Scientist: The target is the minor tail protein from Gaiavirus, possibly just one domain of it: MRTRTLEVIAPITPDMEVDVLRWLNRESFEIMAEDRGLMVIDYIETELDPKTISRESRELMPDARWVEFKVVCKYQPEIEELLNQHLGRQDD

The starting binder is a nanobody, numbered sequentially along its chain: EVQLVESGGGLVQPGGSLRLSCAASGYTSSIDLMGWYRQAPGKGREFVAAISRLGRTLYADSVKGRFTISRDNSKNTVYLQMNSLRAEDTAVYYCAAGGFRRIAKGYWGQGTQVTVSS

Modelled complex:
Amino acid sequence: MRTRTLEVIAPITPDMEVDVLRWLNRESFEIMAEDRGLMVIDYIETELDPKTISRESRELMPDARWVEFKVVCKYQPEIEELLNQHLGRQDD
Amino acid sequence: EVQLVESGGGLVQPGGSLRLSCAASGYTSSIDLMGWYRQAPGKGREFVAAISRLGRTLYADSVKGRFTISRDNSKNTVYLQMNSLRAEDTAVYYCAAGGFRRIAKGYWGQGTQVTVSS
């Protein structure tokens, strides 16, 4: 079994919170992951300090909270190349 | 590069049924989840139901037991069977699609109106 971490940084504005939080939750990630041969073993949401976000992004969405989603998955080594093809290579 | 086209909306009596369809075209291999949101006048968009590539489903509590999301064998069309419709189900229903590469930004259809009125 290998481990892979999928990371996304997303802006969450007040008018998006209901839709985005429902879409971006552990349950949604689990069912998407299982279809691709990934087993979710951890799910981490981290609110980022606005100072770590580019000034251009902060100016475009001044009311947004910035959240990093980390989804830690296990998978069989045999599917590694298929995962790279479908999910792209992620260095971090 | 993914287009979503909804159909099947309309006017229906309370207790009635409708089936919505959403056909996806374009680069659909990037889609891991498809589903439905709805928006009533003066309210934000609310999650309704979602289905994964292999048929795993999620439902909002307000529609469990009344709505069924399904996927045909082509894997490019999803359906929402809506039974026992109530006035509070009145909304514009939007098809949505997303995946791991598009987690925070998905694809949306233009919406189809469902009106439940006596």
């Amino acid at each position: 079994m290998r481990t892979r971490t999928l990371e996304v940084i997303a802006p969450i504005t007040p008018d998006m919170e209901v839709d985005v939080l429902r879409w971006l939750n552990r349950e949604s990630f689990e069912i998407m992951a299982e279809d691709r041969g990934l087993m979710v073993i951890d799910y981490i949401e981290t609110e980022l300090d606005p100072k770590t976000i580019s000034r251009e992004s902060r100016e475009l969405m001044p009311d947004a909270r910035w959240v990093e989603f980390k989804v830690v998955c296990k998978y069989q080594p045999e599917i590694e190349e298929l995962l790279n093809q479908h999910l792209g290579r992620q260095d971090d | 590069e993914v287009q979503l086209v909804e159909s099947g909306g309309g006017l229906v009596q309370p207790g009635g049924s409708l089936r919505l369809s959403c056909a996806a075209s374009g680069y659909t291999s990037s889609i891991d989840l498809m589903g439905w949101y709805r928006q009533a006048p003066g309210k934000g968009r609310e999650f309704v139901a979602a289905i994964s590539r292999l048929g795993r489903t999620l439902y909002a509590d307000s529609v469990k037991g009344r709505f069924t999301i399904s996927r045909d064998n082509s894997k490019n069309t999803v359906y929402l069977q809506m039974n026992s419709l109530r006035a509070e189900d009145t909304a514009v229903y939007y098809c949505a699609a997303g995946g791991f590469r598009r987690i925070a930004k998905g694809y949306w259809g233009q919406g189809t109106q469902v009106t439940v009125s006596s």

Where does it sit?

Colleague: On a largely helical face. Binder L33 in CDR1 lies against target W23, S28, I31 and M32, with binder D32 forming a salt bridge to target R36. CDR2 meets the target's acidic E34 and D35, while F100 in CDR3 nestles among target L6, F29, M32, A33 and L87. Every structure and binding outcome here is computed, not measured.

Scientist: Is the variant with R56K and A104S a better binder than the starting design, our incumbent?

Colleague: No, they're predicted to be on par. In CDR2, lysine keeps arginine's contact with target I31 and E34, but the salt bridge moves to D35. Either positive side chain seems to suit this acidic patch. In CDR3, serine gives up alanine's faint contact with target A10.

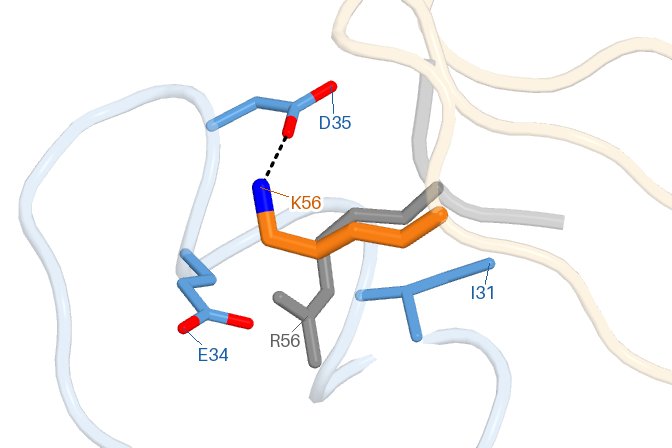
R56K beside target I31, E34 and D35, with the old side chain gray, the new one orange and target residues blue. Dashes in these pictures mark polar contacts in a single prediction; a bond that most other predictions lack is treated as absent in the text.

Scientist: What would you expect S52M and L54N to do to binding strength?

Colleague: Probably nothing, though the modelled pose shifts. Methionine trades serine's hydrogen bond to target D35 for contact with W23, S28 and M32. Asparagine loses leucine's hold on D35, while binder Y27 and S29 reach target Q85 and H86. The gains and losses may cancel, and the incumbent stays.

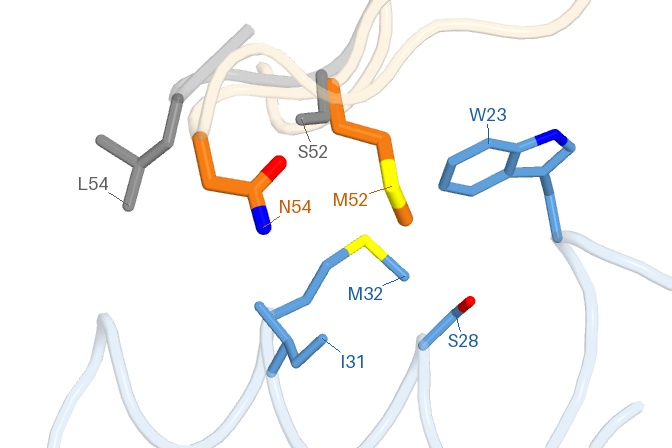
S52M and L54N near target W23, S28, I31 and M32, with the old binder laid onto the new pose.

Scientist: Would L33I with F100G make the binder better?

Colleague: Probably not; the prediction is worse, with no reliable placement on the target. Glycine removes the ring that sat among target L6, F29 and M32, and isoleucine changes the branching next to W23. Emptying a hydrophobic pocket is the likelier cost, but the substitutions aren't separated.

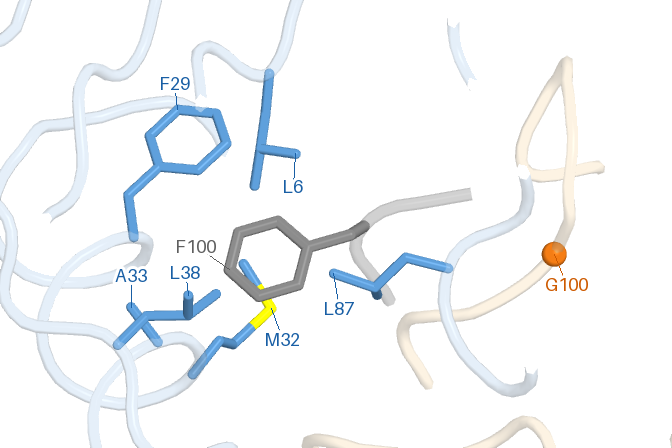
F100G on the earlier pose, among target L6, F29, M32 and A33.

Scientist: What do L33F and R56K do to binding?

Colleague: They're predicted to weaken it, and the pose becomes uncertain. R56K was tolerated earlier, so suspicion falls on position 33. A rigid ring may not fit where leucine lay between target W23, I31 and M32.

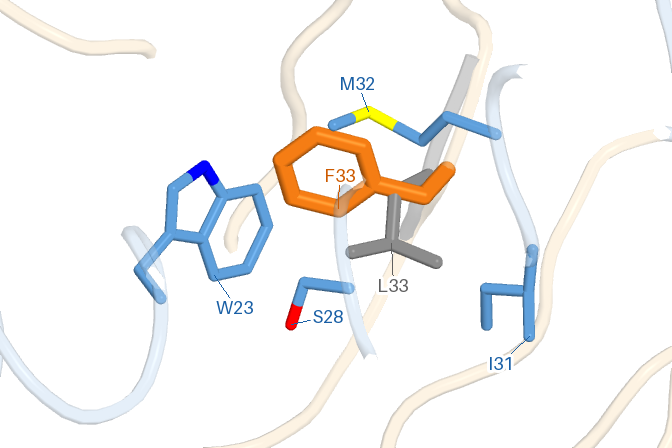
L33F on the earlier pose, beside target W23, S28, I31 and M32.

Scientist: Any binding benefit from D32Y with A104L?

Colleague: None. The pair is a predicted liability, with no dependable pose. Tyrosine lacks the charge that paired aspartate with target R36, and leucine adds bulk near target A10. Either could be responsible.

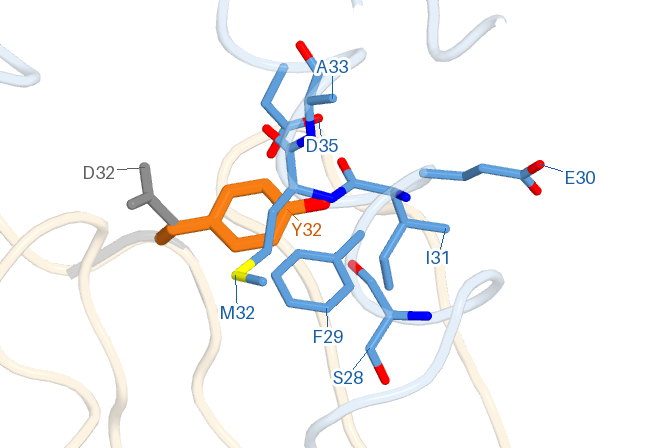
D32Y on the earlier pose, near target I31, M32 and D35.

Scientist: Does the version with I31F and S52L bind better than the incumbent?

Colleague: No, it's predicted to be poorer, and its position is unresolved. Binder I31 had no steady contact to lose. Leucine cannot make serine's hydrogen bond to target D35, but the methionine variant managed without it, so that loss is an incomplete explanation.

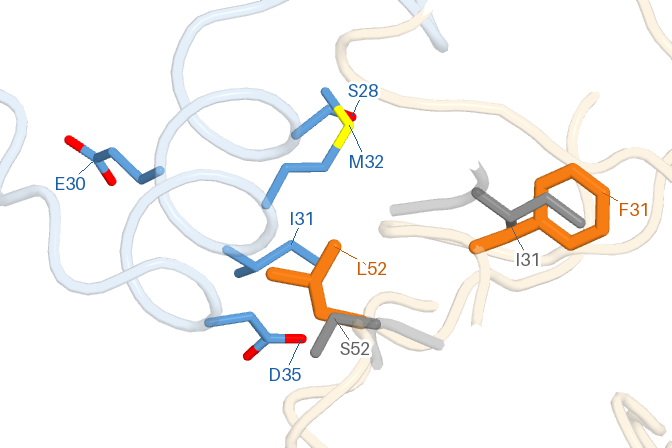
S52L and I31F on the earlier pose, near target I31, M32 and D35.

Scientist: How would you expect L33S and L54Y to affect binding?

Colleague: Probably weaken it; no convincing complex emerges. Serine is small and polar, likely a poor replacement for leucine against target W23, I31 and M32. Tyrosine also puts a large ring where binder L54 rested on target D35, so the blame may be shared.

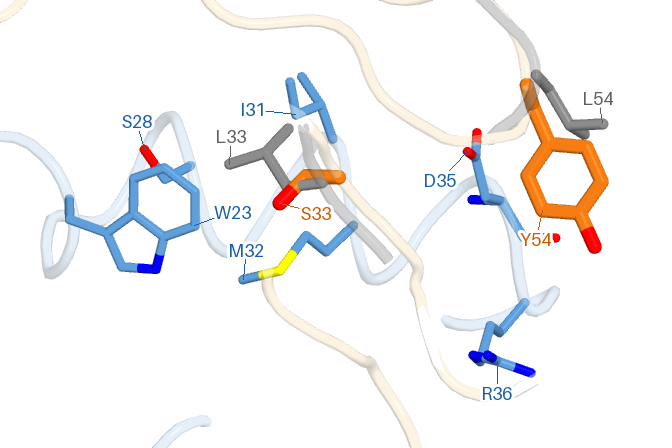
L54Y and L33S on the earlier pose, near target W23, I31, M32 and D35.

Scientist: Would Y59S and F100Y improve the binder?

Colleague: Probably not; it looks worse in the model, without a trustworthy pose. Binder Y59 in CDR2 had no steady target contact, though it could support the fold. Tyrosine at 100 adds a hydroxyl that may be awkward to bury among target L6, F29 and M32.

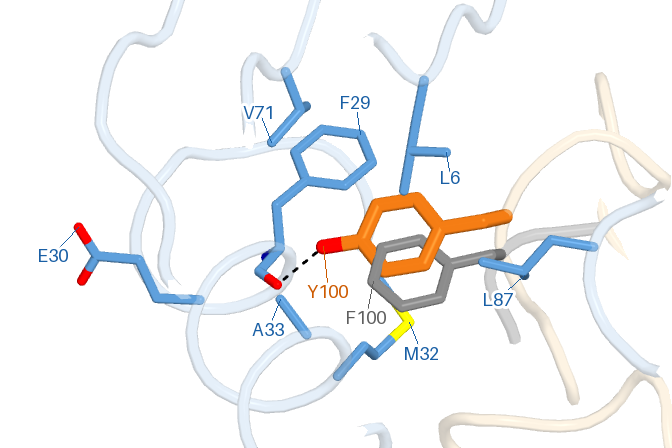
F100Y among target L6, F29, M32 and A33.

Scientist: What does D32W with L54R do?

Colleague: It weakens predicted binding and leaves the placement unclear. Tryptophan removes the charge partner of target R36. Arginine might seem suited to target D35, but leucine's hydrogen bond there came from the backbone, and a positive charge could also repel nearby R36.

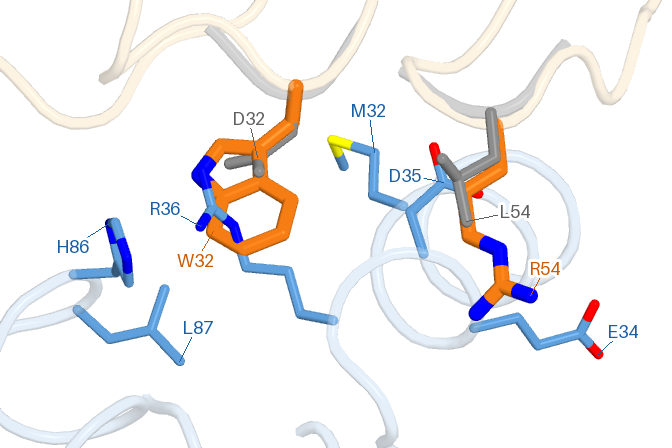
D32W and L54R on the earlier pose, near target M32, D35 and R36.

Scientist: Any benefit from I31L and F100D?

Colleague: None; the model makes them a liability and cannot settle on a pose. The CDR1 change is conservative, at a position without steady contact. Aspartate at 100 replaces a ring with a charge in the target's greasy pocket, where shedding water would probably be costly.

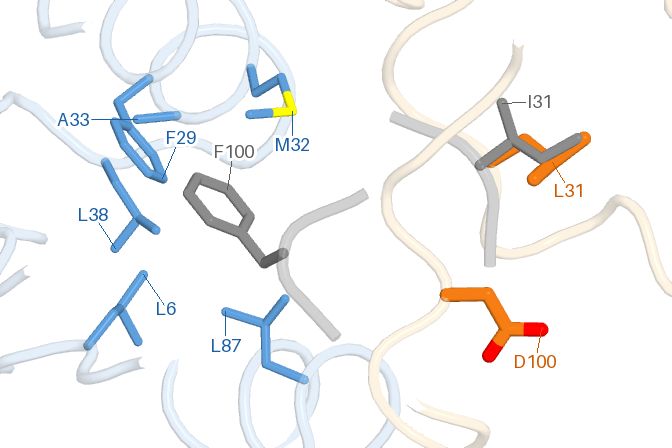
F100D and I31L on the earlier pose, with target L6, F29, M32 and L87.

Scientist: Is the D32N and S52T variant a better binder?

Colleague: No, a poorer one by prediction, again without a reliable pose. Asparagine keeps aspartate's shape but cannot form its salt bridge to target R36. Threonine keeps serine's hydroxyl but adds a methyl beside target I31. Even these modest changes seem to matter, though I can't say which does.

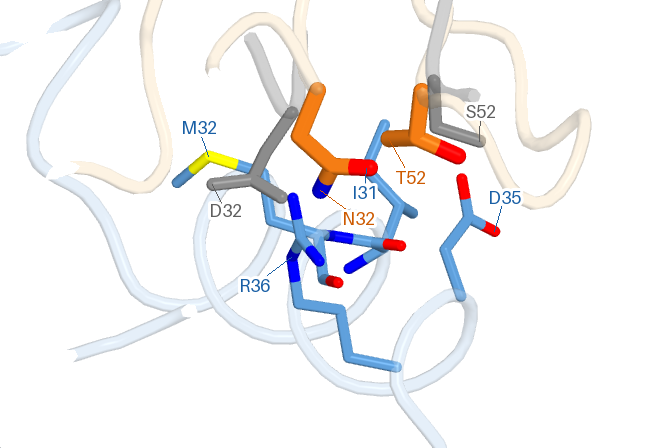
D32N and S52T on the earlier pose, beside target I31, M32, D35 and R36.

Scientist: What do you expect from G98S and G106V?

Colleague: They probably strengthen binding, by a large margin. In CDR3, glycine 98 only grazed target W23, and glycine 106 had no steady contact. Now serine hydrogen-bonds to W23, and valine lies against W23 and L24. Binder F47 and A50 also meet W23, and binder R45 forms a salt bridge with target D19.

Tryptophan offers both a broad nonpolar face and a hydrogen-bond donor, so this pairing plausibly suits it, although neither substitution can take sole credit. This variant becomes the incumbent.

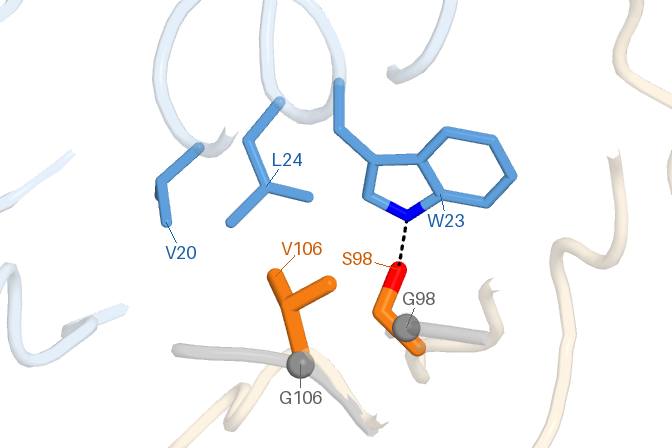
G106V and G98S near target V20, W23 and L24, with the old binder laid onto the new pose.

Scientist: Would L54H and A104D make that design better?

Colleague: Probably not; it's predicted to be far worse, with no credible pose. In the incumbent, binder A104 makes a backbone-to-backbone hydrogen bond with I9 on a target strand. Aspartate may be hard to accommodate there, and histidine could disturb position 54's contact with target D35.

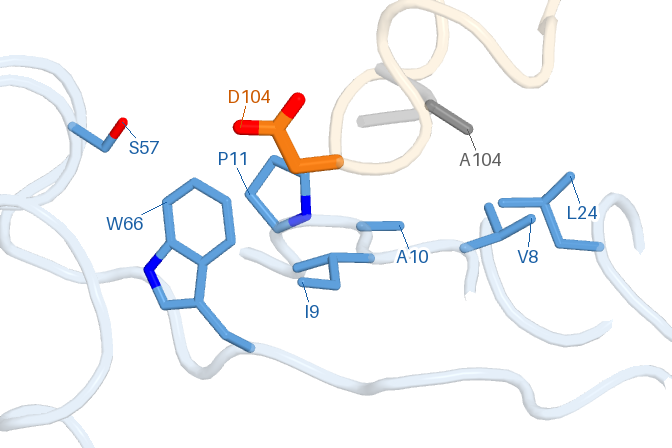
A104D on the earlier pose, near target V8, I9, A10 and L24.

Scientist: What do R53K and F100E do to binding?

Colleague: They weaken it greatly in the prediction, and the pose is lost. Binder R53 bonds to target D35 through its backbone, which lysine could also do. Glutamate is the stronger suspect, bringing charge to where F100 lay among target L6, V8, F29 and M32.

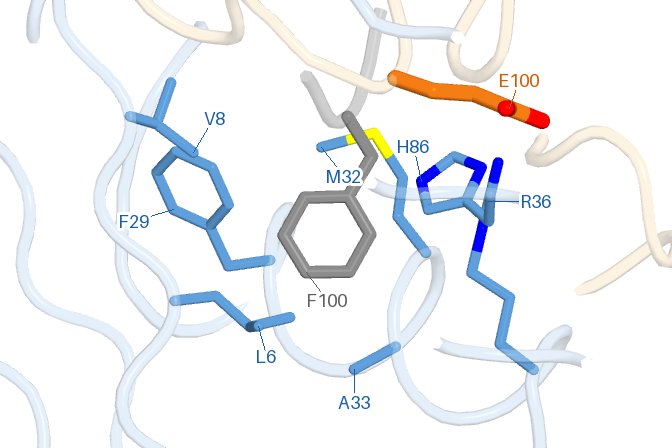
F100E on the earlier pose, among target L6, V8, F29 and M32.

Scientist: Any binding benefit from R53S and R101K?

Colleague: No predicted benefit, and no harm. Serine keeps the backbone hydrogen bond to target D35, suggesting that the arginine side chain at 53 is dispensable. In CDR3, lysine loses arginine's hydrogen bond and contact with target Q90 and just brushes V8, apparently at little cost. The incumbent is unchanged.

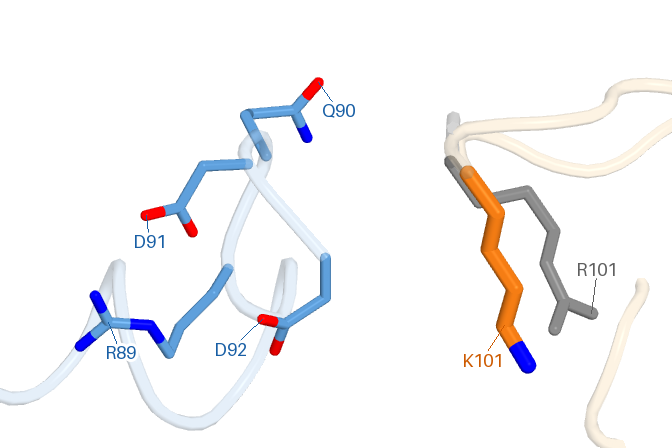
R101K with target R89, Q90, D91 and D92.

Scientist: Does the version with S98N and I103Y bind better than the incumbent?

Colleague: Yes, it's predicted to be the better binder. Asparagine preserves the hydrogen bond to target W23. Tyrosine rests against target I9, which isoleucine only skimmed, and framework W108 joins the contacts on W23, while binder R101 lets go of target Q90. Fuller coverage of nonpolar surface may explain the gain, but it belongs to the pair. Both carry forward in the new incumbent.

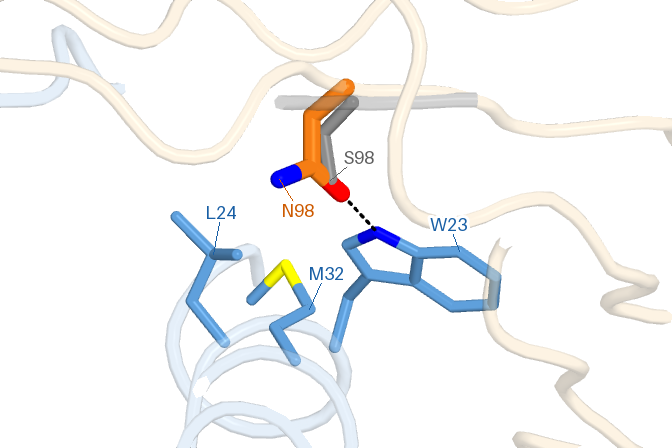
S98N beside target W23, L24 and M32.

Scientist: What would you expect D32S and F100R to do?

Colleague: Probably weaken binding severely, with no secure placement. Serine gives up the salt bridge to target R36, and arginine brings a positive charge into the hydrophobic pocket bordered by that same residue. Both changes look chemically unfavorable.

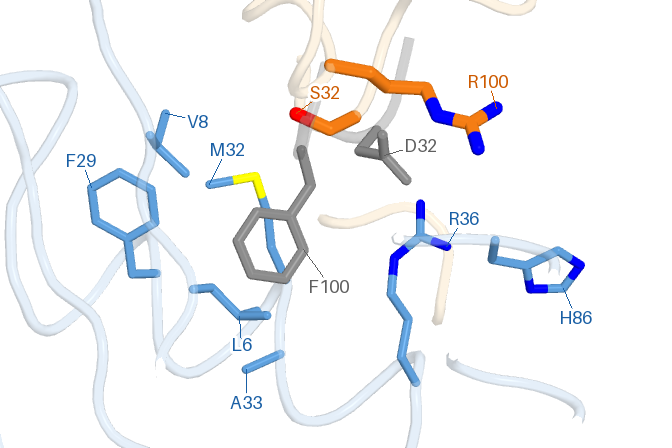
F100R and D32S on the earlier pose, near target F29, M32 and R36.

Scientist: Would S52G and A104G make the binder better?

Colleague: Probably not; the modelled result is far worse. Glycine 52 loses the hydrogen bond to target D35 and only grazes I31, while glycine 104 keeps its backbone bond to target I9. Binder L33 leaves target I31, Y37 loses its hold on target R22, and R53 nears the like charge of target R36. Added loop flexibility may contribute to this slippage.

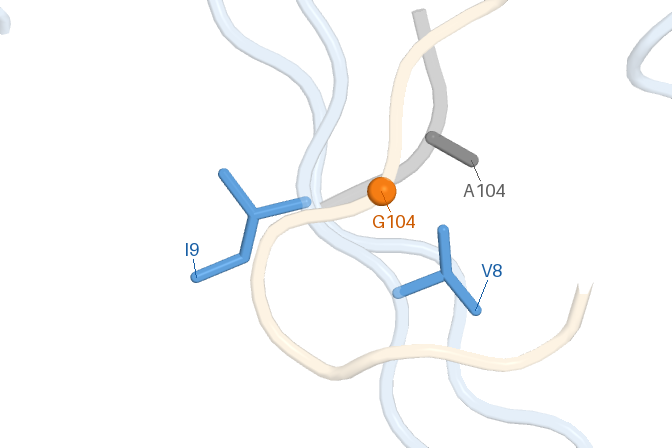
A104G beside target V8 and I9.

Scientist: What do L33W and G35M do to binding?

Colleague: They're predicted to weaken it greatly, and the binder adopts a different pose. Tryptophan still touches target W23 and M32, but leaves I31 for V8, L24 and F29. Methionine has no steady contact where binder G35 lightly touched W23. The added bulk probably displaces the binder, so new contacts need not mean a better fit.

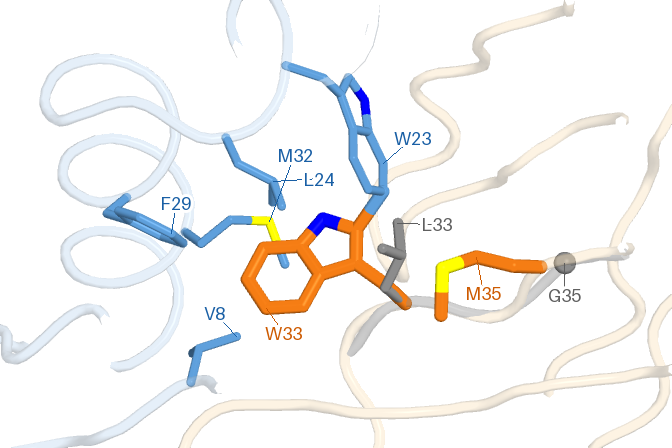
L33W and G35M near target V8, W23, L24, F29 and M32, with the old binder laid onto the new pose.

Scientist: Which design comes out best overall?

Colleague: The one carrying G98N, I103Y and G106V. It's predicted to bind far better than the start, with moderate confidence in the modelled interface: EVQLVESGGGLVQPGGSLRLSCAASGYTSSIDLMGWYRQAPGKGREFVAAISRLGRTLYADSVKGRFTISRDNSKNTVYLQMNSLRAEDTAVYYCAANGFRRYAKVYWGQGTQVTVSS

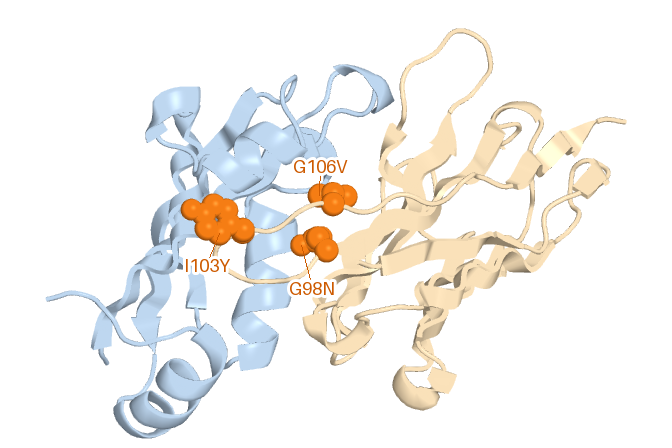
The whole final complex, target pale blue and binder pale orange, with side chains that differ from the start as orange spheres.

Scientist: So what does this target want from a binder?

Colleague: The predictions favor surrounding target W23. That means a small polar partner at binder 98, asparagine or serine, and valine at 106, supported by L33, Y37, F47, A50, A96 and W108. They favor phenylalanine at 100 in the pocket around target L6, V8, F29 and M32. Along the target strand, Y103 covers I9, the backbones of R102 and A104 bond to it, and R102 pairs with target E7.

On the charged side, they favor aspartate at 32 for target R36, a positive residue at 56 for target E34 and D35, and serine at 52 for D35 in this pose. Positions 53 and 101 look more forgiving.

The predictions argue against charge or a cavity at 100, reshaping L33 or adding bulk at both 33 and 35, neutralizing D32, and putting glycine at both 52 and 104. Since every variant pairs substitutions, each single-position preference remains an inference.